Interviewer: What surface of the target does this nanobody cover?

Designer: A mostly helical patch, with adjoining loops, on a PTS EIIB type-4 domain-containing protein from Lactobacillaceae. It mixes aromatic and aliphatic side chains with charged ones.

Interviewer: The target sequence is: MITLFRIDDRLIHGQVAMAWSRAAKADVIIAVDNTAANNKVQKMALMMAKPSGVGVEIVDTKNFPDIFYKYKHKNVMLVVGNPIEAKTIIDGLDKDTNFAVNLGNLKSGEKKERISESIYVTPEEKDSLNQIKDMGIKIFIQGTPTSKKVYY

The starting nanobody is: QVQLVETGGGLVQPGGSLRLSCTASGFTFDFYPMNWVRQAPGKGLEWLSSILAASITATYADSVKGRFTISRDNAKNTLYLQMNSLQPDDTAVYFCARDSFSAEDDGFAYWGQGTQVTVSS

Predicted starting complex, target first:
Amino acid sequence: MITLFRIDDRLIHGQVAMAWSRAAKADVIIAVDNTAANNKVQKMALMMAKPSGVGVEIVDTKNFPDIFYKYKHKNVMLVVGNPIEAKTIIDGLDKDTNFAVNLGNLKSGEKKERISESIYVTPEEKDSLNQIKDMGIKIFIQGTPTSKKVYY
Amino acid sequence: QVQLVETGGGLVQPGGSLRLSCTASGFTFDFYPMNWVRQAPGKGLEWLSSILAASITATYADSVKGRFTISRDNAKNTLYLQMNSLQPDDTAVYFCARDSFSAEDDGFAYWGQGTQVTVSS
Repeated sequence: MITLFRIDDRLIHGQVAMAWSRAAKADVIIAVDNTAANNKVQKMALMMAKPSGVGVEIVDTKNFPDIFYKYKHKNVMLVVGNPIEAKTIIDGLDKDTNFAVNLGNLKSGEKKERISESIYVTPEEKDSLNQIKDMGIKIFIQGTPTSKKVYY
Repeated sequence: QVQLVETGGGLVQPGGSLRLSCTASGFTFDFYPMNWVRQAPGKGLEWLSSILAASITATYADSVKGRFTISRDNAKNTLYLQMNSLQPDDTAVYFCARDSFSAEDDGFAYWGQGTQVTVSS
């Protein structure tokens, strides 16, 4: 069961990951990022950042279904590195899957629009967020569990 | 809507072979593990085989291991079961089934109508 669906380009980041995994009552964090899943150094750094008592899986969008099936009876905190890959994951799920999307962090960069204090998106990423919203999935901006929740 | 349609059943002599097909629609086929299940006359459901979506890794019940082969063609949204060395106790209705990712459902959420396989002289 997905207890949290978060978009965060840091994937697993220190105290933020610990706070969210506790809030989500996560048994496992499944981090989905096509770049990180194929980079041994980045995977190692993410594994070292895992919260105590919580499993971690780092996968690309192709292999996500097999890993998610493995944990179908567990509390899953799903963290996806960008809105485009998040849309890909959402497109594969049944329409009656009930979750909201936490828009947690997307760093500034070239050709990005600022949506919120910590949320910068390319035009393509914004289009993916709008498509998710058009599917009837609520998107909320919240960096930490104690931060103010703002709907997108 | 999720739809699963089995074909390829029939009458076969002991020692014979059949290939079952299951055509899927209404969902992203390559996102879900697929299964074959059978029900012999007057018996309960028996799980036979599963195949993963991405790795296509297969598992089998001991009763069919070595005789049956599960496969899938994700481009054609089709699941297959190759059945060799068929015996009379393989006589059953054969179903393809898809799991749900729901934590509340320990069984298979979606089933086909089934195809009859009869093994007799």

How should we read the results?

Designer: Every structure and outcome here comes from computation, with nothing measured by experiment. Each round is compared with the parent, the best design so far. Numbering is sequential along each chain and follows no antibody scheme.

Interviewer: The first round is R98Y, in the binder's CDR3. What happens?

Designer: A large predicted loss. R98 forms a salt bridge with target D94, and with tyrosine there the nanobody cannot be placed reliably. A neutral ring probably cannot stand in for that charge pairing.

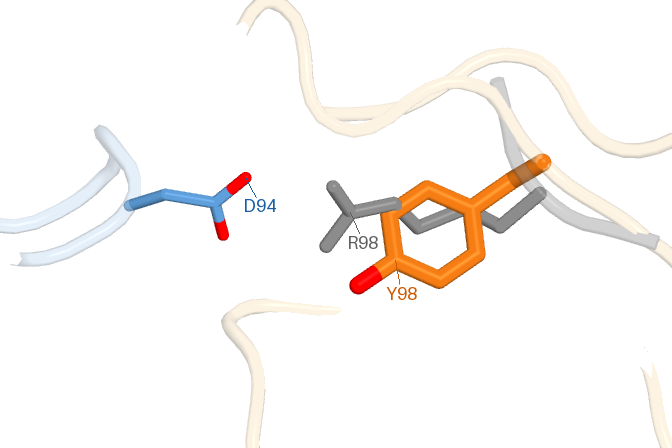
R98Y laid onto the parent's pose near target D94, with the old side chain gray, the new one orange and target residues blue. The close-ups each come from a single predicted structure, whose polar contacts are dashed; the discussion ignores those that don't recur across predictions.

Interviewer: What about S102N, further along CDR3?

Designer: It brings a predicted gain and becomes the parent. Serine has no consistent contact with the target, and asparagine only grazes target K72, so the contacts do little to explain it.

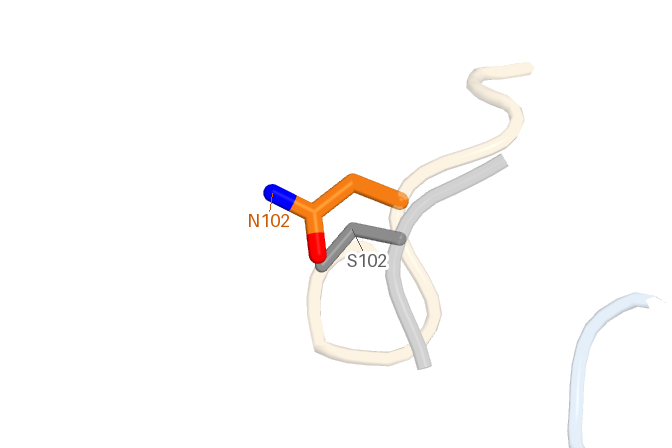
S102N, with no target residue near enough to be drawn.

Interviewer: How does D99E, in the same loop, fare?

Designer: This is a predicted gain too, and it is kept. Both residues lie against target Y69 and hydrogen-bond to it. Glutamate also restores a salt bridge to target K72, present at the start but missing in the parent. Its extra reach plausibly outweighs the loss of a backbone hydrogen bond from binder S100 to that lysine.

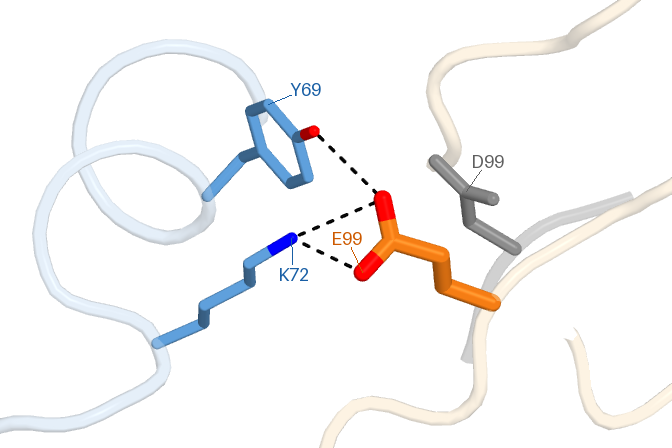
D99E with target Y69 and K72.

Interviewer: And A54S, in CDR2?

Designer: The result is a predicted loss. Serine keeps the backbone hydrogen bond to target D66 and adds its hydroxyl, but binder S55 loses its backbone and side-chain bonds to the same aspartate. The neighbouring serines may compete, and alanine stays.

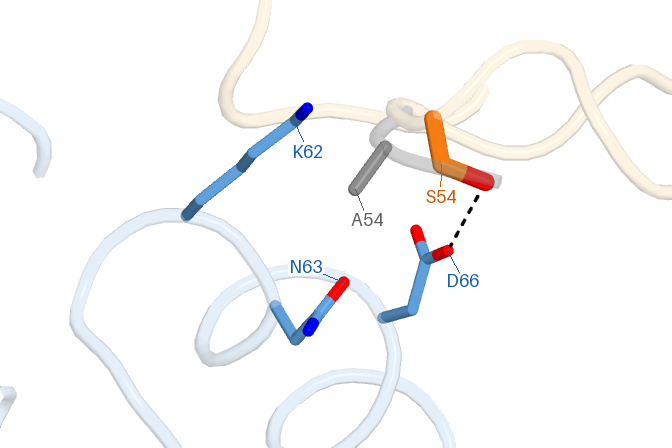
A54S with target K62, N63 and D66.

Interviewer: What does F101E do in CDR3?

Designer: It causes a large predicted loss. The phenylalanine rests against target F68 and Y69, whereas the glutamate variant has no dependable binding arrangement. A carboxylate is probably a poor partner for those aromatic rings.

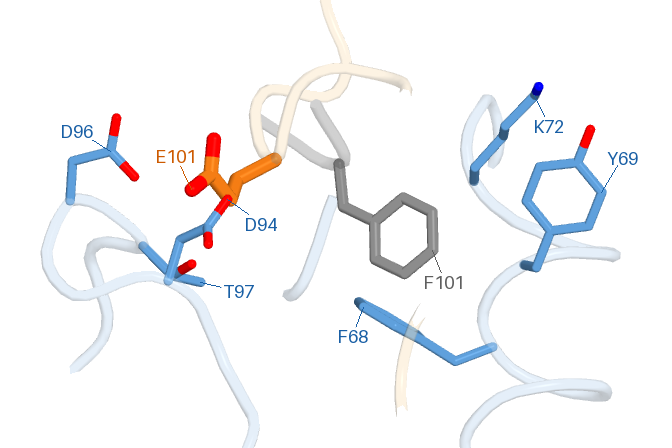
F101E laid onto the parent's pose, with target F68, Y69, K72 and D94.

Interviewer: What comes of F31L, in CDR1?

Designer: Another large predicted loss. F31 nestles among target F64, P65, I89, G92 and L93, and with leucine the modelled complex becomes uncertain. Leucine is hydrophobic too, which suggests that the flat ring's shape matters.

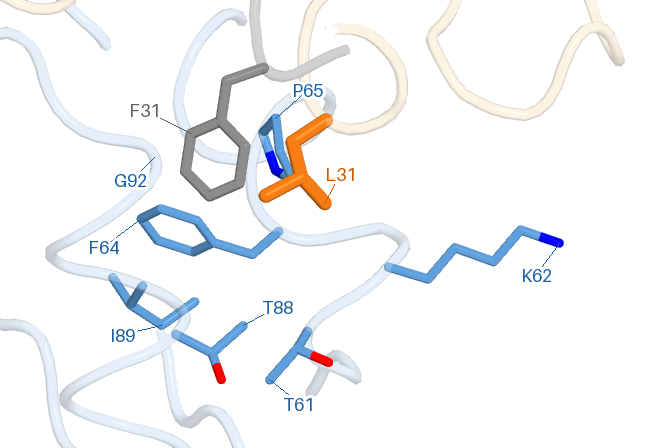
F31L with target residues including F64, P65, I89 and G92.

Interviewer: This round combines D30S in CDR1 with F101Y in CDR3. What is the outcome?

Designer: Together they give a predicted gain, and both carry forward. Binder position 30 only brushes target P65, before and after. Y101 preserves the aromatic contacts with target F68 and Y69 and also reaches K72. That may help, but neither mutation appears alone, so the credit cannot be divided.

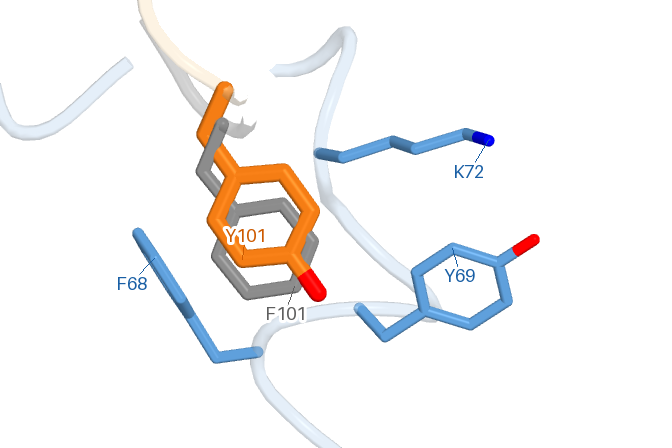
F101Y with target F68, Y69 and K72.

Interviewer: How about A53K, in CDR2?

Designer: The predicted loss is large. The backbone of A53 hydrogen-bonds to target D66, and the lysine variant finds no convincing placement. A positive charge near aspartate sounds attractive, but the long side chain may not fit where the backbone approaches so closely.

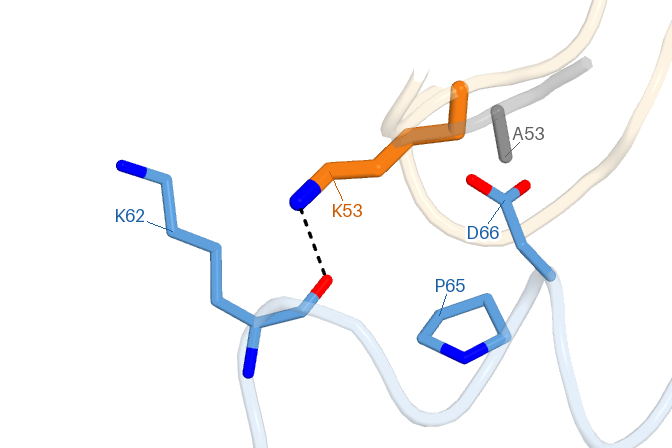
A53K with target K62, P65 and D66.

Interviewer: What happens with Y32W, in CDR1?

Designer: A predicted loss. Tyrosine hydrogen-bonds to the backbones of target G92 and D94, and to the D94 side chain. Tryptophan still leans on D94 but bonds only to G92. Meanwhile binder Y101 leaves target Y69 and contacts target M1. The tyrosine hydroxyl seems better suited to this polar spot than a larger ring.

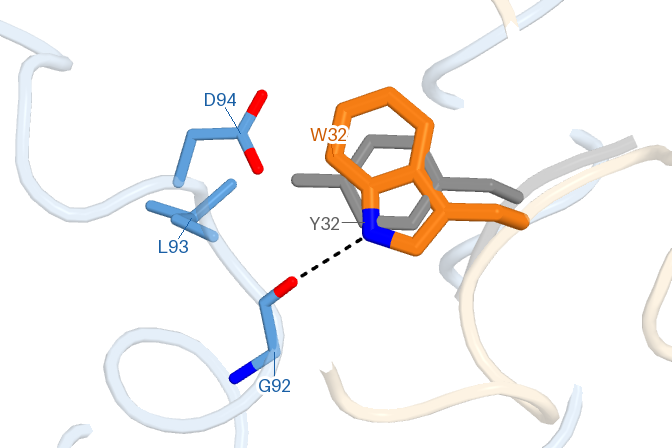
Y32W with target G92, L93 and D94.

Interviewer: And N102K, in CDR3?

Designer: The prediction is essentially unchanged, so asparagine stays. In the current parent N102 hydrogen-bonds to target D96, and lysine makes a salt bridge there instead. These polar interactions appear to be worth about the same.

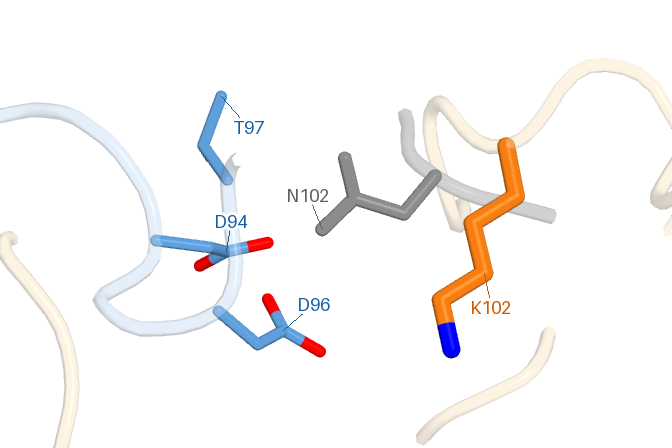
N102K with target D94, D96 and T97.

Interviewer: What does F31W do in CDR1?

Designer: It produces a large predicted loss. Tryptophan retains the contacts with target F64, P65, I89 and G92 and adds T88 and L93, so the contacts alone don't explain the result. The bulkier ring may fit less comfortably despite touching more.

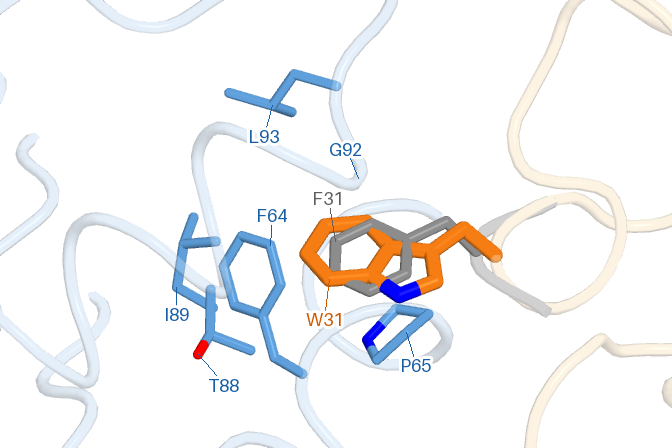
F31W with target F64, P65, T88, I89, G92 and L93.

Interviewer: How does S55H, in CDR2, turn out?

Designer: As a predicted loss. The backbone still hydrogen-bonds to target D66, but the side-chain bond disappears. A small hydroxyl probably meets that carboxylate at a distance and angle that histidine cannot match.

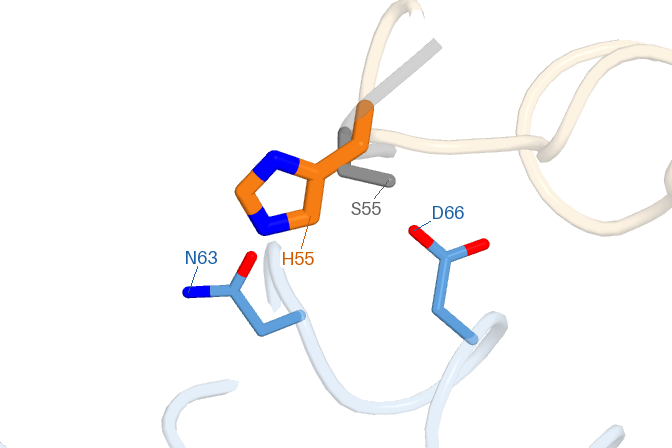
S55H with target N63 and D66.

Interviewer: What about D106T, in CDR3?

Designer: It is predicted to be about neutral, and the parent stands. Aspartate hydrogen-bonds to target H73, while threonine makes no lasting contact. That bond apparently contributes little.

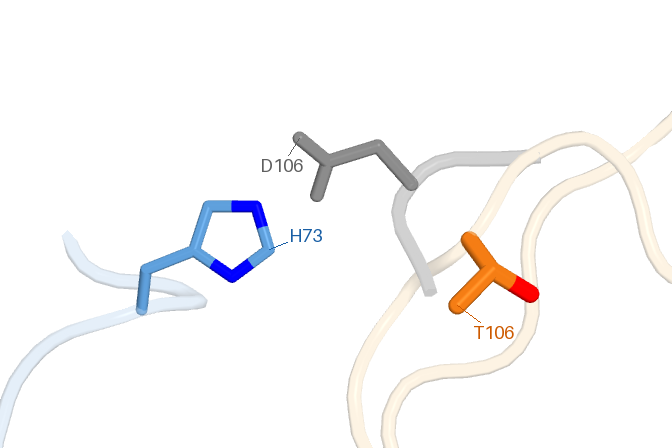
D106T with target H73.

Interviewer: And F31S, in CDR1?

Designer: A large predicted loss follows. Phenylalanine sits against target F64, P65, I89 and G92, but with serine no trustworthy complex emerges. A small polar side chain presumably leaves that hydrophobic patch uncovered.

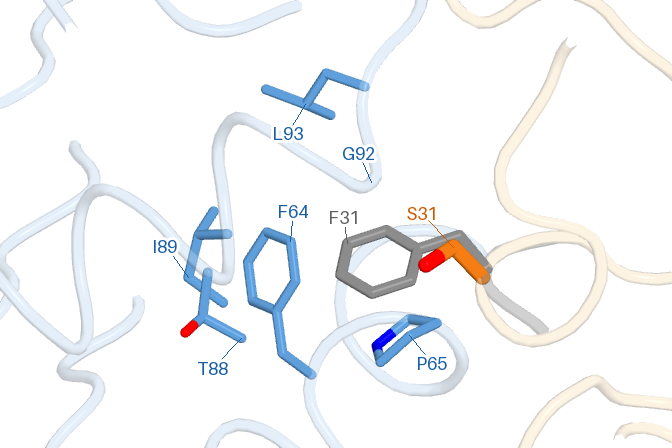
F31S with target F64, P65, T88, I89, G92 and L93.

Interviewer: What is the effect of I56G, in CDR2?

Designer: A predicted gain, making this the new parent. Neither residue consistently touches the target, so the contacts offer no explanation. Glycine might let the adjacent backbone settle more easily around target D66, but that is conjecture.

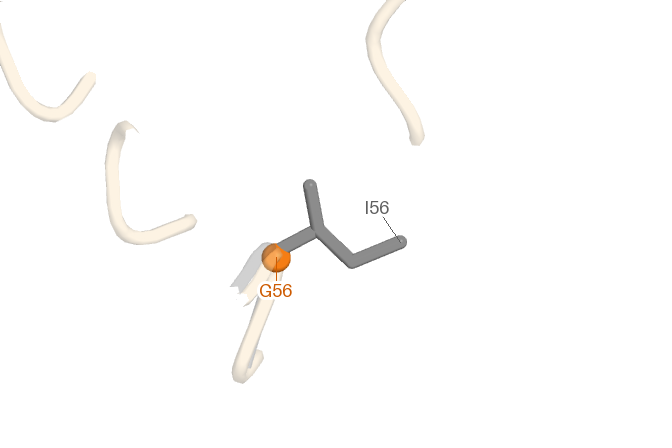
I56G, with no target residue near enough to be drawn.

Interviewer: E99D returns a CDR3 position to its starting residue. How does it do?

Designer: The reversal is a predicted loss, so glutamate remains. Aspartate keeps the salt bridge with target K72 and still touches target Y69, but no longer hydrogen-bonds to it. Binder D106 also loses its bond to target H73. Although aspartate bonds to both Y69 and K72 in the starting design, the longer glutamate seems to do so more consistently.

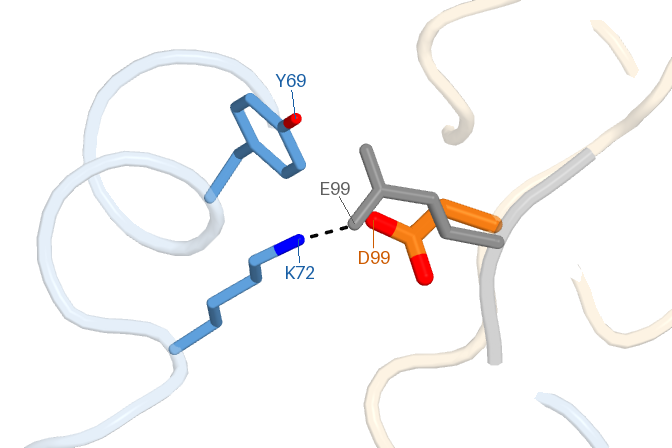
E99D with target Y69 and K72.

Interviewer: What happens with Y101E, in CDR3?

Designer: It registers a predicted loss. Tyrosine lies against target F68, Y69 and K72. Glutamate shifts to target L93 and D94, hydrogen-bonding to the D94 backbone and to T97, with its negative charge close to that of D94. Target H73 also trades binder D106 for the backbone of binder A103. As with F101E, losing the aromatic contacts probably hurts, and charge repulsion may add to the cost.

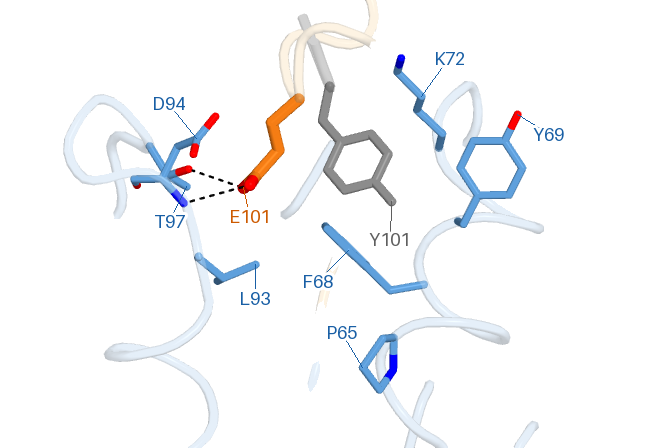
Y101E with target residues including F68, Y69, K72, L93, D94 and T97.

Interviewer: And F31W in CDR1, now on the current parent?

Designer: Again the predicted loss is large. Tryptophan adds target T88 to the contacts phenylalanine makes with F64, P65, I89 and G92. No missing contact accounts for it, but the same outcome on different parents points to a poor fit for the larger ring.

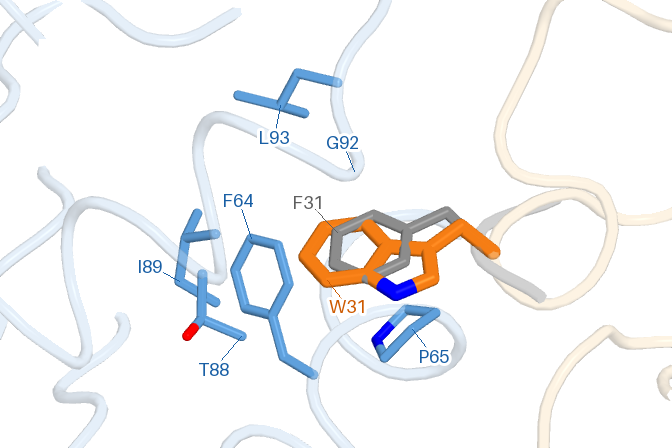
F31W with target F64, P65, T88, I89, G92 and L93.

Interviewer: Which design is best overall?

Designer: The one carrying D30S, I56G, D99E, F101Y and S102N. It shows a large predicted gain over the start, and its interface is modelled with confidence.

Its sequence is: QVQLVETGGGLVQPGGSLRLSCTASGFTFSFYPMNWVRQAPGKGLEWLSSILAASGTATYADSVKGRFTISRDNAKNTLYLQMNSLQPDDTAVYFCARESYNAEDDGFAYWGQGTQVTVSS

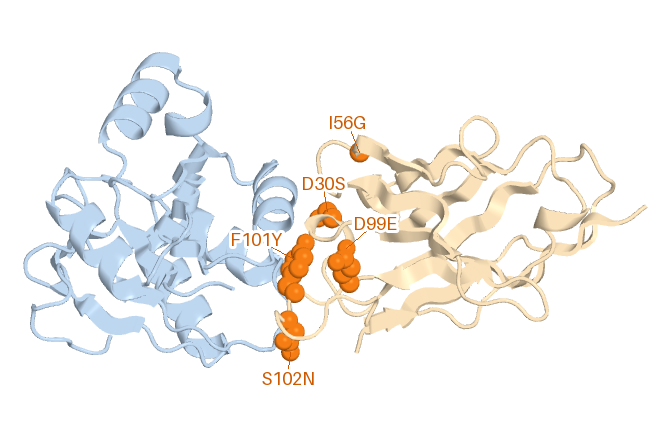
The whole final complex, with the target pale blue, the binder pale orange and side chains that differ from the start as orange spheres.

Interviewer: So what does this target want from a binder?

Designer: In CDR1, the predictions favor phenylalanine at 31 against target F64, P65, I89 and G92, and tyrosine at 32 to hydrogen-bond with target D94. Binder T28 and P33 also contact the target, but their importance is untested.

In CDR2, they favor small residues, A53, A54 and S55, offering backbone groups and a hydroxyl to target D66. In CDR3, they favor arginine at 98 for target D94, glutamate at 99 for target Y69 and K72, and an aromatic ring at 101 against target F68 and Y69. Binder G56 and N102 are preferred over the starting residues for less obvious reasons.

The predictions argue against resizing binder F31, enlarging the side chains at 32 or 53 through 55, removing the charge at 98, or putting an acid at 101. Added contacts alone do not ensure a predicted gain, and this surface appears to reward side chains of closely matched shape and reach.